# Side-chain edits in a minibinder for orotate phosphoribosyltransferase

The starting design is a 90-residue helical minibinder that rests its first and third helices against orotate phosphoribosyltransferase from Dichelobacter nodosus. All structures and binding effects described here come from computational prediction, not from experiment.

Target sequence: MLAVYQTRFLEAALAADALKFGEFTLKSGRHSPYFFNAAAFCNGKLLSVMTEAYAAVIAELHETCAIDVLFGPAYKGIPLVAGIAQALFHRYDINLAWAFNRKETKTHGEGGNIVGASVAGKKVLLVDDVLTAGTAVRQSLALLAQEQAMPVGLVIALDRQEKVGDSNLSALKQFSVENQLQTRAIITLDDLMTFVKESGKPAVLEKMQAYRKIYGISEAD

Starting binder sequence: GLRILTAREAYYAQGYYFWLAENEDDPAKQAAILDEFLQILIERVDSVALLERILEIAEGFAEEAEDEQYEKALEPFIEKLRAVIEERKQ

Predicted structure:
């Protein structure tokens, strides 16, 4: 059973063509039966649905994980983190500070690469849309460490739950173990498959089941 | 001898050095930043498994790179790190 915020997120993603079913060649070379691009959430209504979904996940996480500051890696994380902070306040009366990084510095001599709230000594939750190699998030963790921040977690939009390399761990799970961070996603592959099943799309579901059998992580391994 | 890095410290160093390299416009300085990080890995990381994981992450950085100069700067780093790993498996 999907949560209301998950169903709203997926319905908006389909309407925006952020989520598509078909045949897609991923950067990994895998032939996926679906494609997700968070960049398609690019107007006020769509951003509102997306940031409210993040806020729901973060409000739940906040019950057991103290968070002082939300962090959005540049560039895509900047509008995202601001919208999430607003949704948390409006929907949950949770008033978190937020910050982001500069992608580039001007000439030498420009101070710190983190903009917004101070992160020194603060518990920081990172937000991003997806995690592949995690380039932006890994660079952000390094910058946060230089600033004496205490990263506590990462929330992403979609966890594909696919094996990475020779391990039975997804990119999100590997990241969690390697960095000792809490991780969450709005939607996992299992959630997406539940949605497809409940939407009465048996041909799509069959292709996704076949894909998961080949590339999916197993919970026990 | 220098203190051996934990896995977490090595991952943070990787993120930092790749951030510096990505933001460096001068190709020679960019290469020097990556060479400095390679030297840190050689001197301060004992685990072959950790080096292999760092290599896999670096390959991901190269795949995700949006800047052609940066992507090409990562290629020699990746090749050299593969060679270090192969030598240590002797």
């Amino acid at each position: 059973m999907l949560a209301v915020y998950q169903t709203r997120f997926l319905e908006a993603a389909l309407a925006a063509d952020a989520l598509k079913f078909g045949e897609f060649t991923l950067k990994s070379g895998r032939h996926s039966p679906y494609f997700f691009n968070a960049a398609a959430f690019c107007n006020g209504k769509l951003l509102s649905v997306m940031t409210e979904a993040y806020a729901a996940v973060i409000a739940e996480l906040h019950e057991t994980c103290a968070i002082d500051v939300l962090f959005g890696p540049a560039y895509k994380g900047i509008p995202l983190v601001a919208g999430i902070a607003q949704a948390l306040f409006h929907r949950y009366d949770i008033n978190l500070a937020w910050a982001f990084n500069r992608k580039e510095t001007k000439t030498h001599g420009e101070g710190g690469n983190i903009v917004g709230a101070s992160v020194a000594g603060k518990k920081v939750l990172l937000v991003d849309d997806v995690l592949t190699a995690g380039t932006a998030v890994r660079q952000s963790l390094a910058l946060l460490a230089q600033e004496q921040a205490m990263p506590v977690g990462l929330v992403i939009a979609l966890d594909r739950q696919e094996k990475v390399g020779d391990s039975n761990l997804s990119a999100l799970k590997q990241f969690s173990v390697e960095n000792q961070l809490q991780t969450r996603a709005i939607i996992t592959l299992d959630d997406l498959m539940t949605f497809v099943k409940e939407s009465g799309k048996p041909a799509v579901l069959e292709k996704m089941q076949a894909y998961r059998k080949i590339y999916g992580i197993s919970e026990a391994d | 001898g220098l203190r051996i890095l934990t896995a977490r410290e090595a991952y943070y160093a990787q993120g930092y050095y790749f951030w510096l390299a990505e933001n460096e416009d001068d190709p020679a300085k960019q290469a020097a930043i990556l060479d400095e990080f390679l030297q840190i890995l050689i001197e301060r990381v004992d685990s072959v498994a950790l080096l292999e994981r760092i290599l896999e992450i670096a390959e991901g950085f190269a795949e995700e790179a949006e800047d052609e100069q940066y992507e090409k700067a990562l290629e020699p780093f990746i090749e050299k790190l593969r060679a270090v790993i192969e030598e240590r498996k002797q």

On binder helix 1, Tyr11, Tyr12, Tyr16 and Trp19 lie against the target, while Arg8, Glu22 and Asn23 make polar contacts. On helix 3, Ile57 and Phe61 cover target Arg138, flanked by the hydrogen-bonding Arg53 and Glu64. Every edit is made in the binder.

## 1. Positions 15 and 19

Changing glycine 15 to isoleucine and tryptophan 19 to tyrosine sharply decreases predicted affinity. No reliable pose emerges. Gly15 sits close to target Arg138, Gln139 and Ala142, where a branched side chain may not fit, although losing Trp19's packing could also contribute.

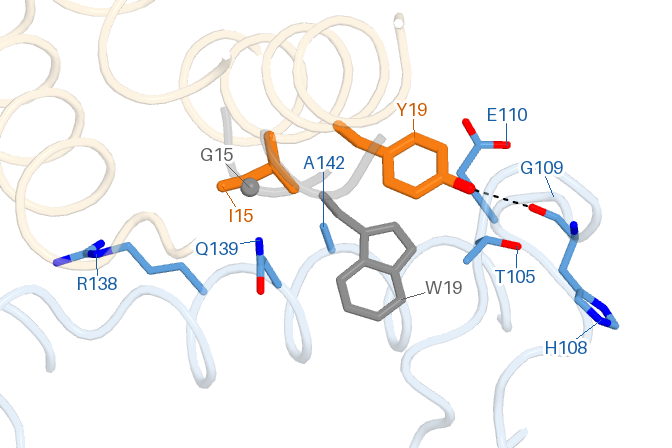
Tryptophan 19 to tyrosine and glycine 15 to isoleucine near target Arg138, Gln139 and Ala142, with old side chains gray, new ones orange and target residues blue. Each close-up shows one of several predicted models, with close polar atoms joined by dashes; a bond that most other predictions lack is treated as absent in the text.

## 2. Positions 15 and 64

With glycine 15 to leucine and glutamate 64 to histidine, the variant ranks far lower. Its placement is uncertain. Binder Glu64 hydrogen-bonds to target Thr132 and Thr135 and to the backbone of Ala133 and Thr135. Histidine probably cannot reproduce this carboxylate network, and leucine may crowd position 15.

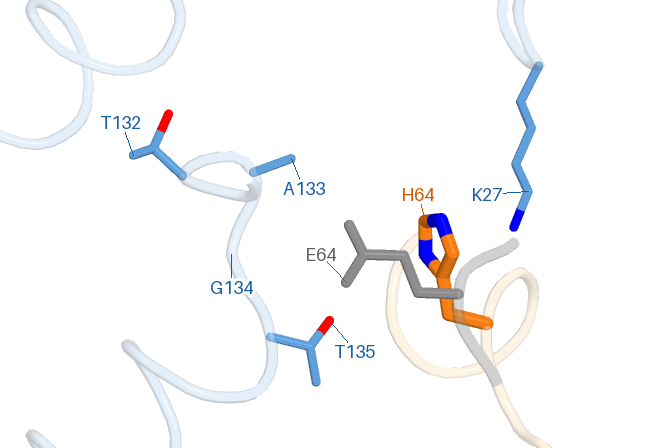
Glutamate 64 to histidine beside target residues Thr132 to Thr135.

## 3. Positions 11, 16, 61 and 63

This variant combines tyrosine 11 to leucine, tyrosine 16 to histidine, phenylalanine 61 to tyrosine and glutamate 63 to alanine, and greatly underperforms in silico. The three original rings contact target Glu178, Gln146 and the Thr135/Arg138/Gln139 patch, respectively. Without a dependable pose, their contributions cannot be separated.

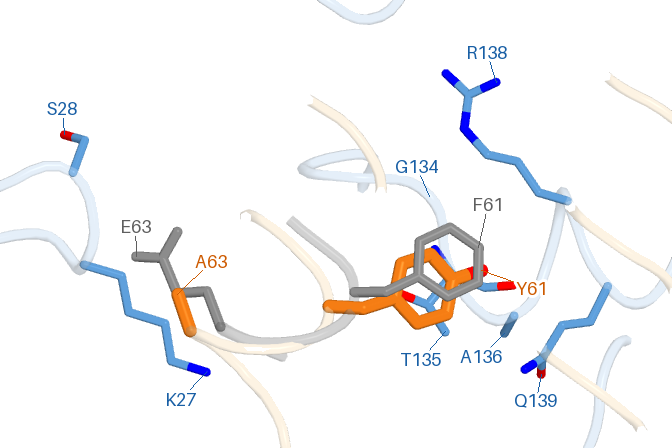
Phenylalanine 61 to tyrosine and glutamate 63 to alanine, overlaid on the earlier pose near target Lys27, Thr135 and Arg138.

## 4. Positions 15 and 64

Predicted affinity decreases steeply with glycine 15 to alanine and glutamate 64 to proline. No convincing complex forms. Proline removes the carboxylate and may distort helix 3, so the result does not establish whether position 15 tolerates a methyl group.

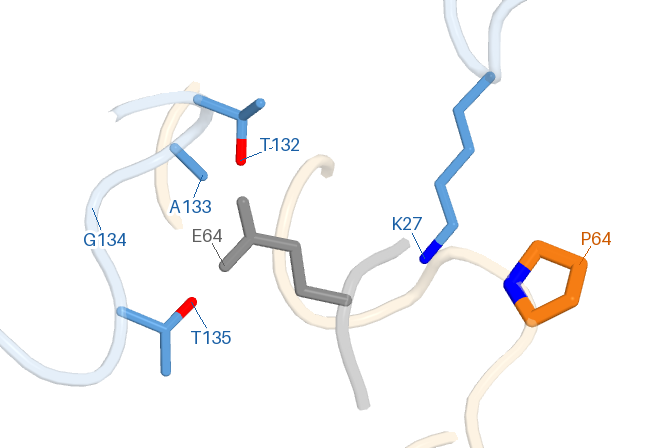
Glutamate 64 to proline, overlaid on the earlier pose beside target Thr132 and Thr135.

## 5. Positions 22 and 56

The variant with glutamate 22 to glutamine and glutamate 56 to glutamine ranks higher and becomes the running best. Binder Gln22 keeps the hydrogen bond to target Gln139 but gives up the salt bridge to Lys103, which therefore appears dispensable. Binder Gln56 only grazes target Val164 and Gly165. These contacts do not explain the gain.

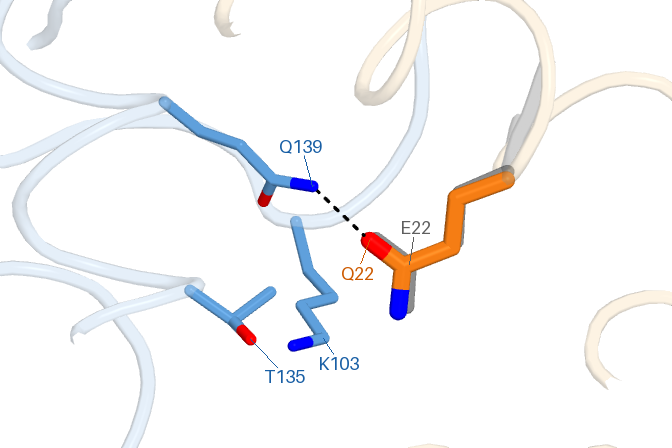
Glutamate 22 to glutamine with target Lys103, Thr135 and Gln139.

## 6. Positions 8 and 68

Changing arginine 8 to isoleucine and glutamate 68 to proline increases predicted affinity, and both edits are carried forward. In the preceding model, Arg8 only brushes target Asn179 and Gln180, whereas Ile8 packs against Gln180. A compact hydrophobic group may settle there more readily than flexible arginine. Position 68, in helix 4, has no persistent target contact, but could act through the fold.

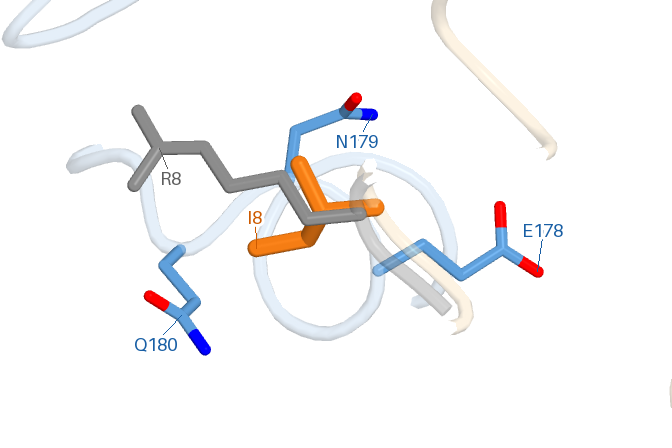
Arginine 8 to isoleucine beside target Glu178, Asn179 and Gln180.

## 7. Positions 8, 11, 12 and 70

Together, isoleucine 8 to leucine, tyrosine 11 to isoleucine, tyrosine 12 to phenylalanine and tyrosine 70 to phenylalanine rank far below the running best. The binder cannot be placed reliably. The first three edits reshape the helix 1 surface that meets target Gln180, Glu178, Leu141 and Ala145, suggesting that hydrophobicity alone is insufficient there.

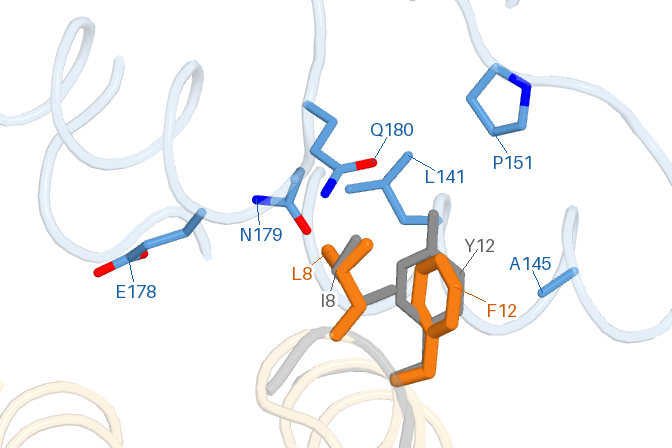
Tyrosine 12 to phenylalanine and isoleucine 8 to leucine, overlaid on the earlier pose near target Leu141, Ala145 and Gln180.

## 8. Positions 18, 19, 58 and 86

A variant carrying phenylalanine 18 to methionine, tryptophan 19 to leucine, alanine 58 to serine and glutamate 86 to alanine outperforms the running best in silico and replaces it. Binder Trp19 reaches target Thr105, Asn113, Gln139 and Leu143, while Leu19 retains only Gln139. Binder Met18, like the phenylalanine, skims Gln139, and positions 58 and 86 make no lasting contact. Elsewhere, binder Ile8 gains packing against target Asn179, and Phe61 against Gln139. Smaller side chains may let the helices seat better, though no edit is isolated.

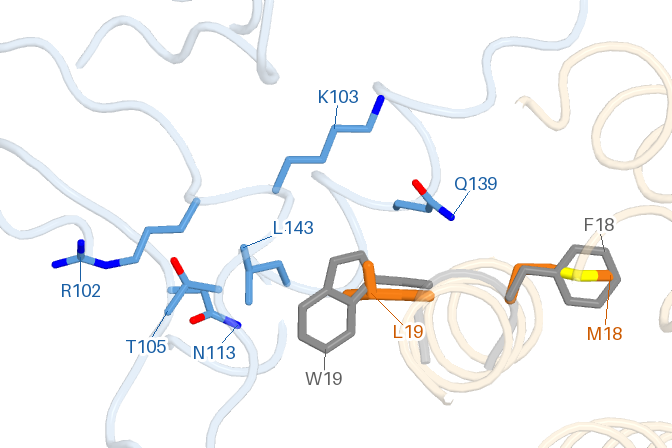
Tryptophan 19 to leucine and phenylalanine 18 to methionine near target Asn113, Gln139 and Leu143.

## 9. Positions 2 and 28

Leucine 2 to proline with alanine 28 to glutamate brings a large decrease in predicted affinity. The pose becomes uncertain, although neither original residue holds a steady target contact. An effect on the binder's own fold is possible, but the interface offers no explanation.

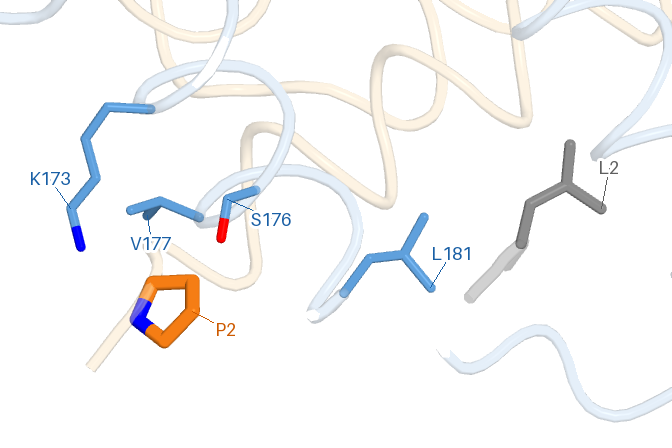
Leucine 2 to proline, overlaid on the earlier pose with target Lys173, Ser176, Val177 and Leu181.

## 10. Positions 24 and 53

The pairing of glutamate 24 to arginine and arginine 53 to isoleucine ranks much lower. No trustworthy pose remains. Despite lying near the like-charged target Arg138, binder Arg53 hydrogen-bonds to Gln174 and forms a salt bridge with Glu178, neither of which isoleucine can do. Binder Arg24 might also be repelled by target Lys106.

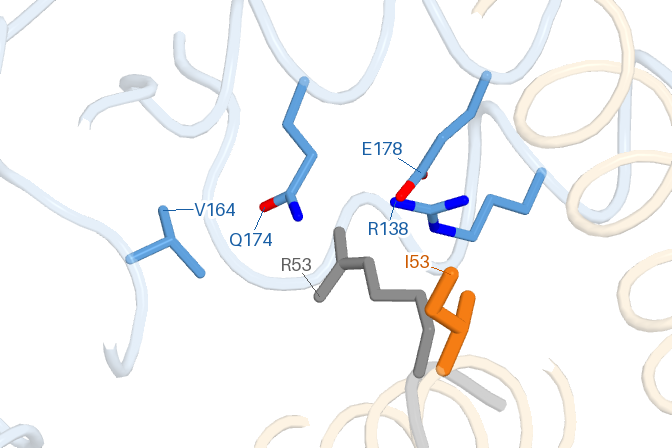
Arginine 53 to isoleucine, overlaid on the earlier pose near target Arg138, Gln174 and Glu178.

## 11. Positions 12, 18, 19 and 23

With tyrosine 12 to arginine, methionine 18 to arginine, leucine 19 to isoleucine and asparagine 23 to serine, the design underperforms heavily in silico. Its docking is unresolved. Binder Tyr12 covers nonpolar target Leu141 and Ala145, a likely poor setting for a charge. The other edits alter residues facing target Gln139 and Lys106.

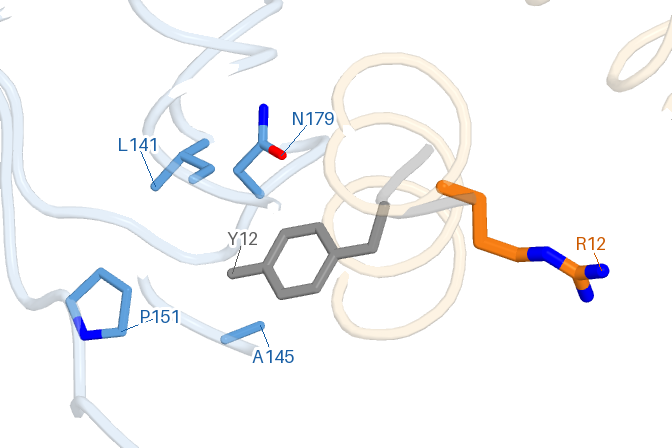
Tyrosine 12 to arginine, overlaid on the earlier pose beside target Leu141 and Ala145.

## 12. Positions 12 and 64

Predicted affinity decreases markedly after tyrosine 12 to methionine and glutamate 64 to histidine. Again there is no credible pose. Methionine is nonpolar but lacks a flat ring to lay over target Leu141 and Ala145, and histidine displaces the carboxylate at Thr132 and Thr135. Either change could suffice.

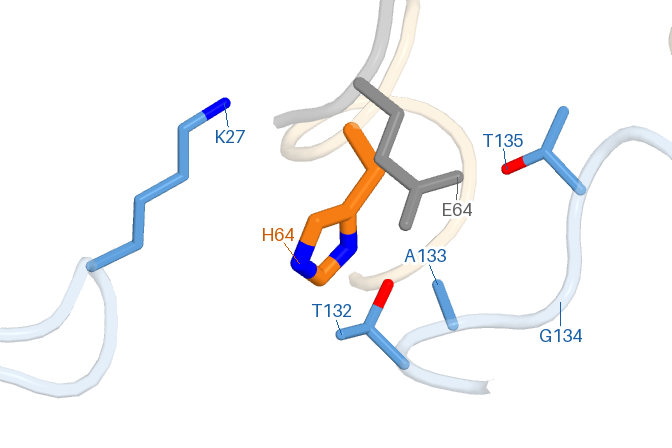
Glutamate 64 to histidine, overlaid on the earlier pose near target Thr132, Ala133 and Thr135.

## 13. Positions 19, 24, 53 and 66

Combining leucine 19 to glutamine, glutamate 24 to alanine, arginine 53 to glycine and glutamate 66 to proline gives a far lower rank. The complex is poorly defined. Glycine removes the side chain that engages target Gln174 and Glu178 and may loosen helix 3, although the other edits could share responsibility.

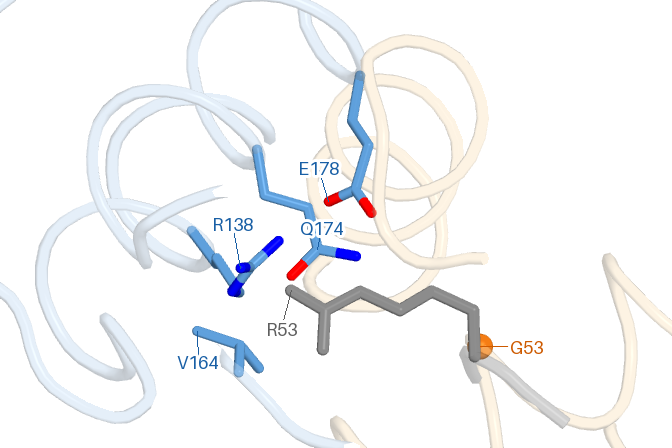
Arginine 53 to glycine, overlaid on the earlier pose near target Gln174 and Glu178.

## 14. Positions 12, 23, 24 and 53

The variant with tyrosine 12 to arginine, asparagine 23 to alanine, glutamate 24 to tyrosine and arginine 53 to leucine underperforms by a wide margin in silico. It finds no clear placement. Leucine offers bulk but cannot pair with target Glu178, and the ring over target Leu141 is lost too.

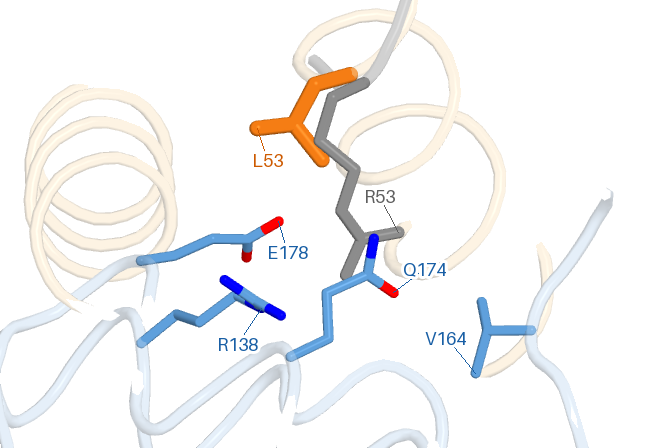
Arginine 53 to leucine, overlaid on the earlier pose with target Arg138, Gln174 and Glu178.

## 15. Positions 2 and 12

Leucine 2 to alanine plus tyrosine 12 to arginine strongly decreases predicted affinity. The pose is unreliable. Only binder Tyr12 has steady target contacts, making it the likelier cause, but variant 9 also changes Leu2 and fares similarly.

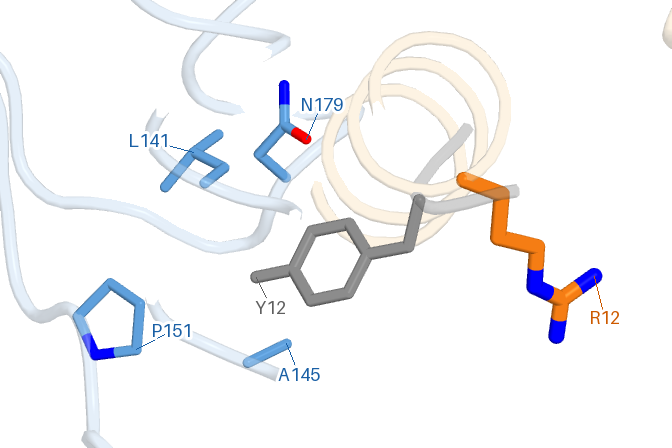
Tyrosine 12 to arginine, overlaid on the earlier pose near target Leu141, Ala145 and Pro151.

## 16. Positions 56 and 63

Glutamine 56 to glutamate and glutamate 63 to methionine leave predicted affinity essentially unchanged, and neither is kept. Binder Glu56 adds a hydrogen bond to the backbone of target Gly165, and Met63 lies against target Lys27 as the glutamate does. Both sites appear tolerant, unless the effects cancel.

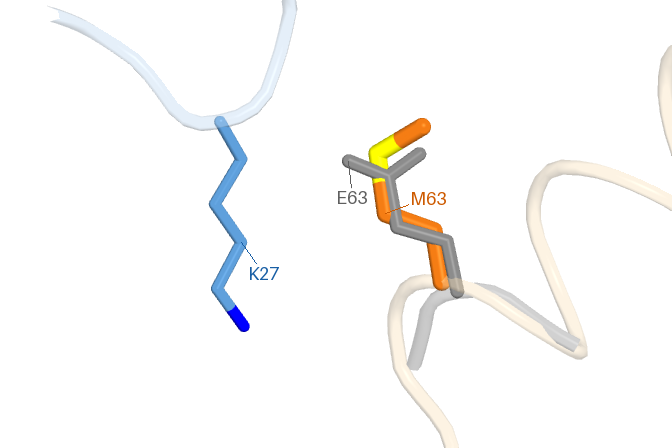
Glutamate 63 to methionine beside target Lys27.

## 17. Positions 18, 23, 60 and 61

With methionine 18 to asparagine, asparagine 23 to tyrosine, glycine 60 to glutamine and phenylalanine 61 to histidine, the variant ranks far lower. No pose is well supported. Glutamine may crowd target Ala133 and Thr135, and polar histidine may cover Arg138 less well than phenylalanine. The helix 1 edits could also matter.

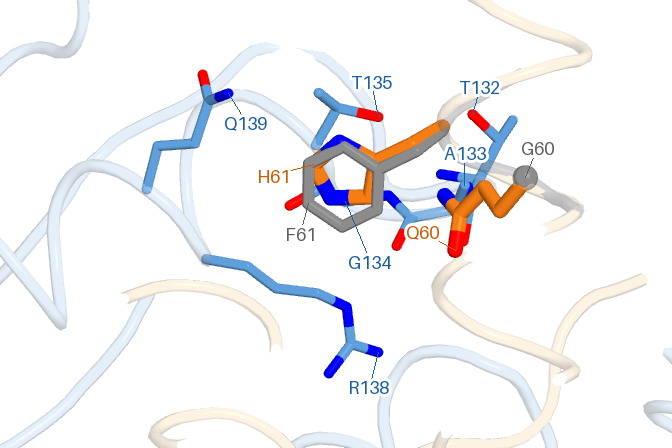
Phenylalanine 61 to histidine and glycine 60 to glutamine, overlaid on the earlier pose near target Ala133, Thr135 and Arg138.

## What the predictions favor

Variant 8, which also carries the edits of variants 5 and 6, is the best overall. It ranks far above the start and has a confidently modelled interface.

Final binder sequence: GLRILTAIEAYYAQGYYMLLAQNEDDPAKQAAILDEFLQILIERVDSVALLERILQISEGFAEEAEDPQYEKALEPFIEKLRAVIAERKQ

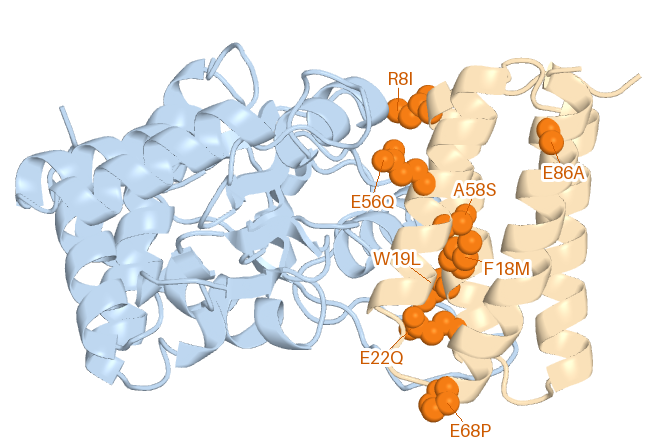
The final complex, with the target pale blue, the binder pale orange and side chains that differ from the start as orange spheres.

Because edits always come in groups, each preference is an inference. On binder helix 1, the predictions favor compact hydrophobic Ile8 against target Asn179 and Gln180, and tyrosines at 11, 12 and 16 against Glu178, Leu141/Ala145 and Gln146. Binder Leu19 and neutral Gln22 suit target Gln139, while Asn23 and acidic Asp25 meet Lys106.

On helix 3, they favor Arg53 for target Gln174 and Glu178, nonpolar Ile57 and Phe61 over Arg138, and the Glu64 carboxylate at Thr132 to Thr135. Binder positions 56 and 63 seem more permissive. The changes to avoid are enlarging Gly15 or Gly60, replacing Tyr12 or Phe61, and removing the charged groups of Arg53 or Glu64, since every variant that does so loses heavily in predicted affinity.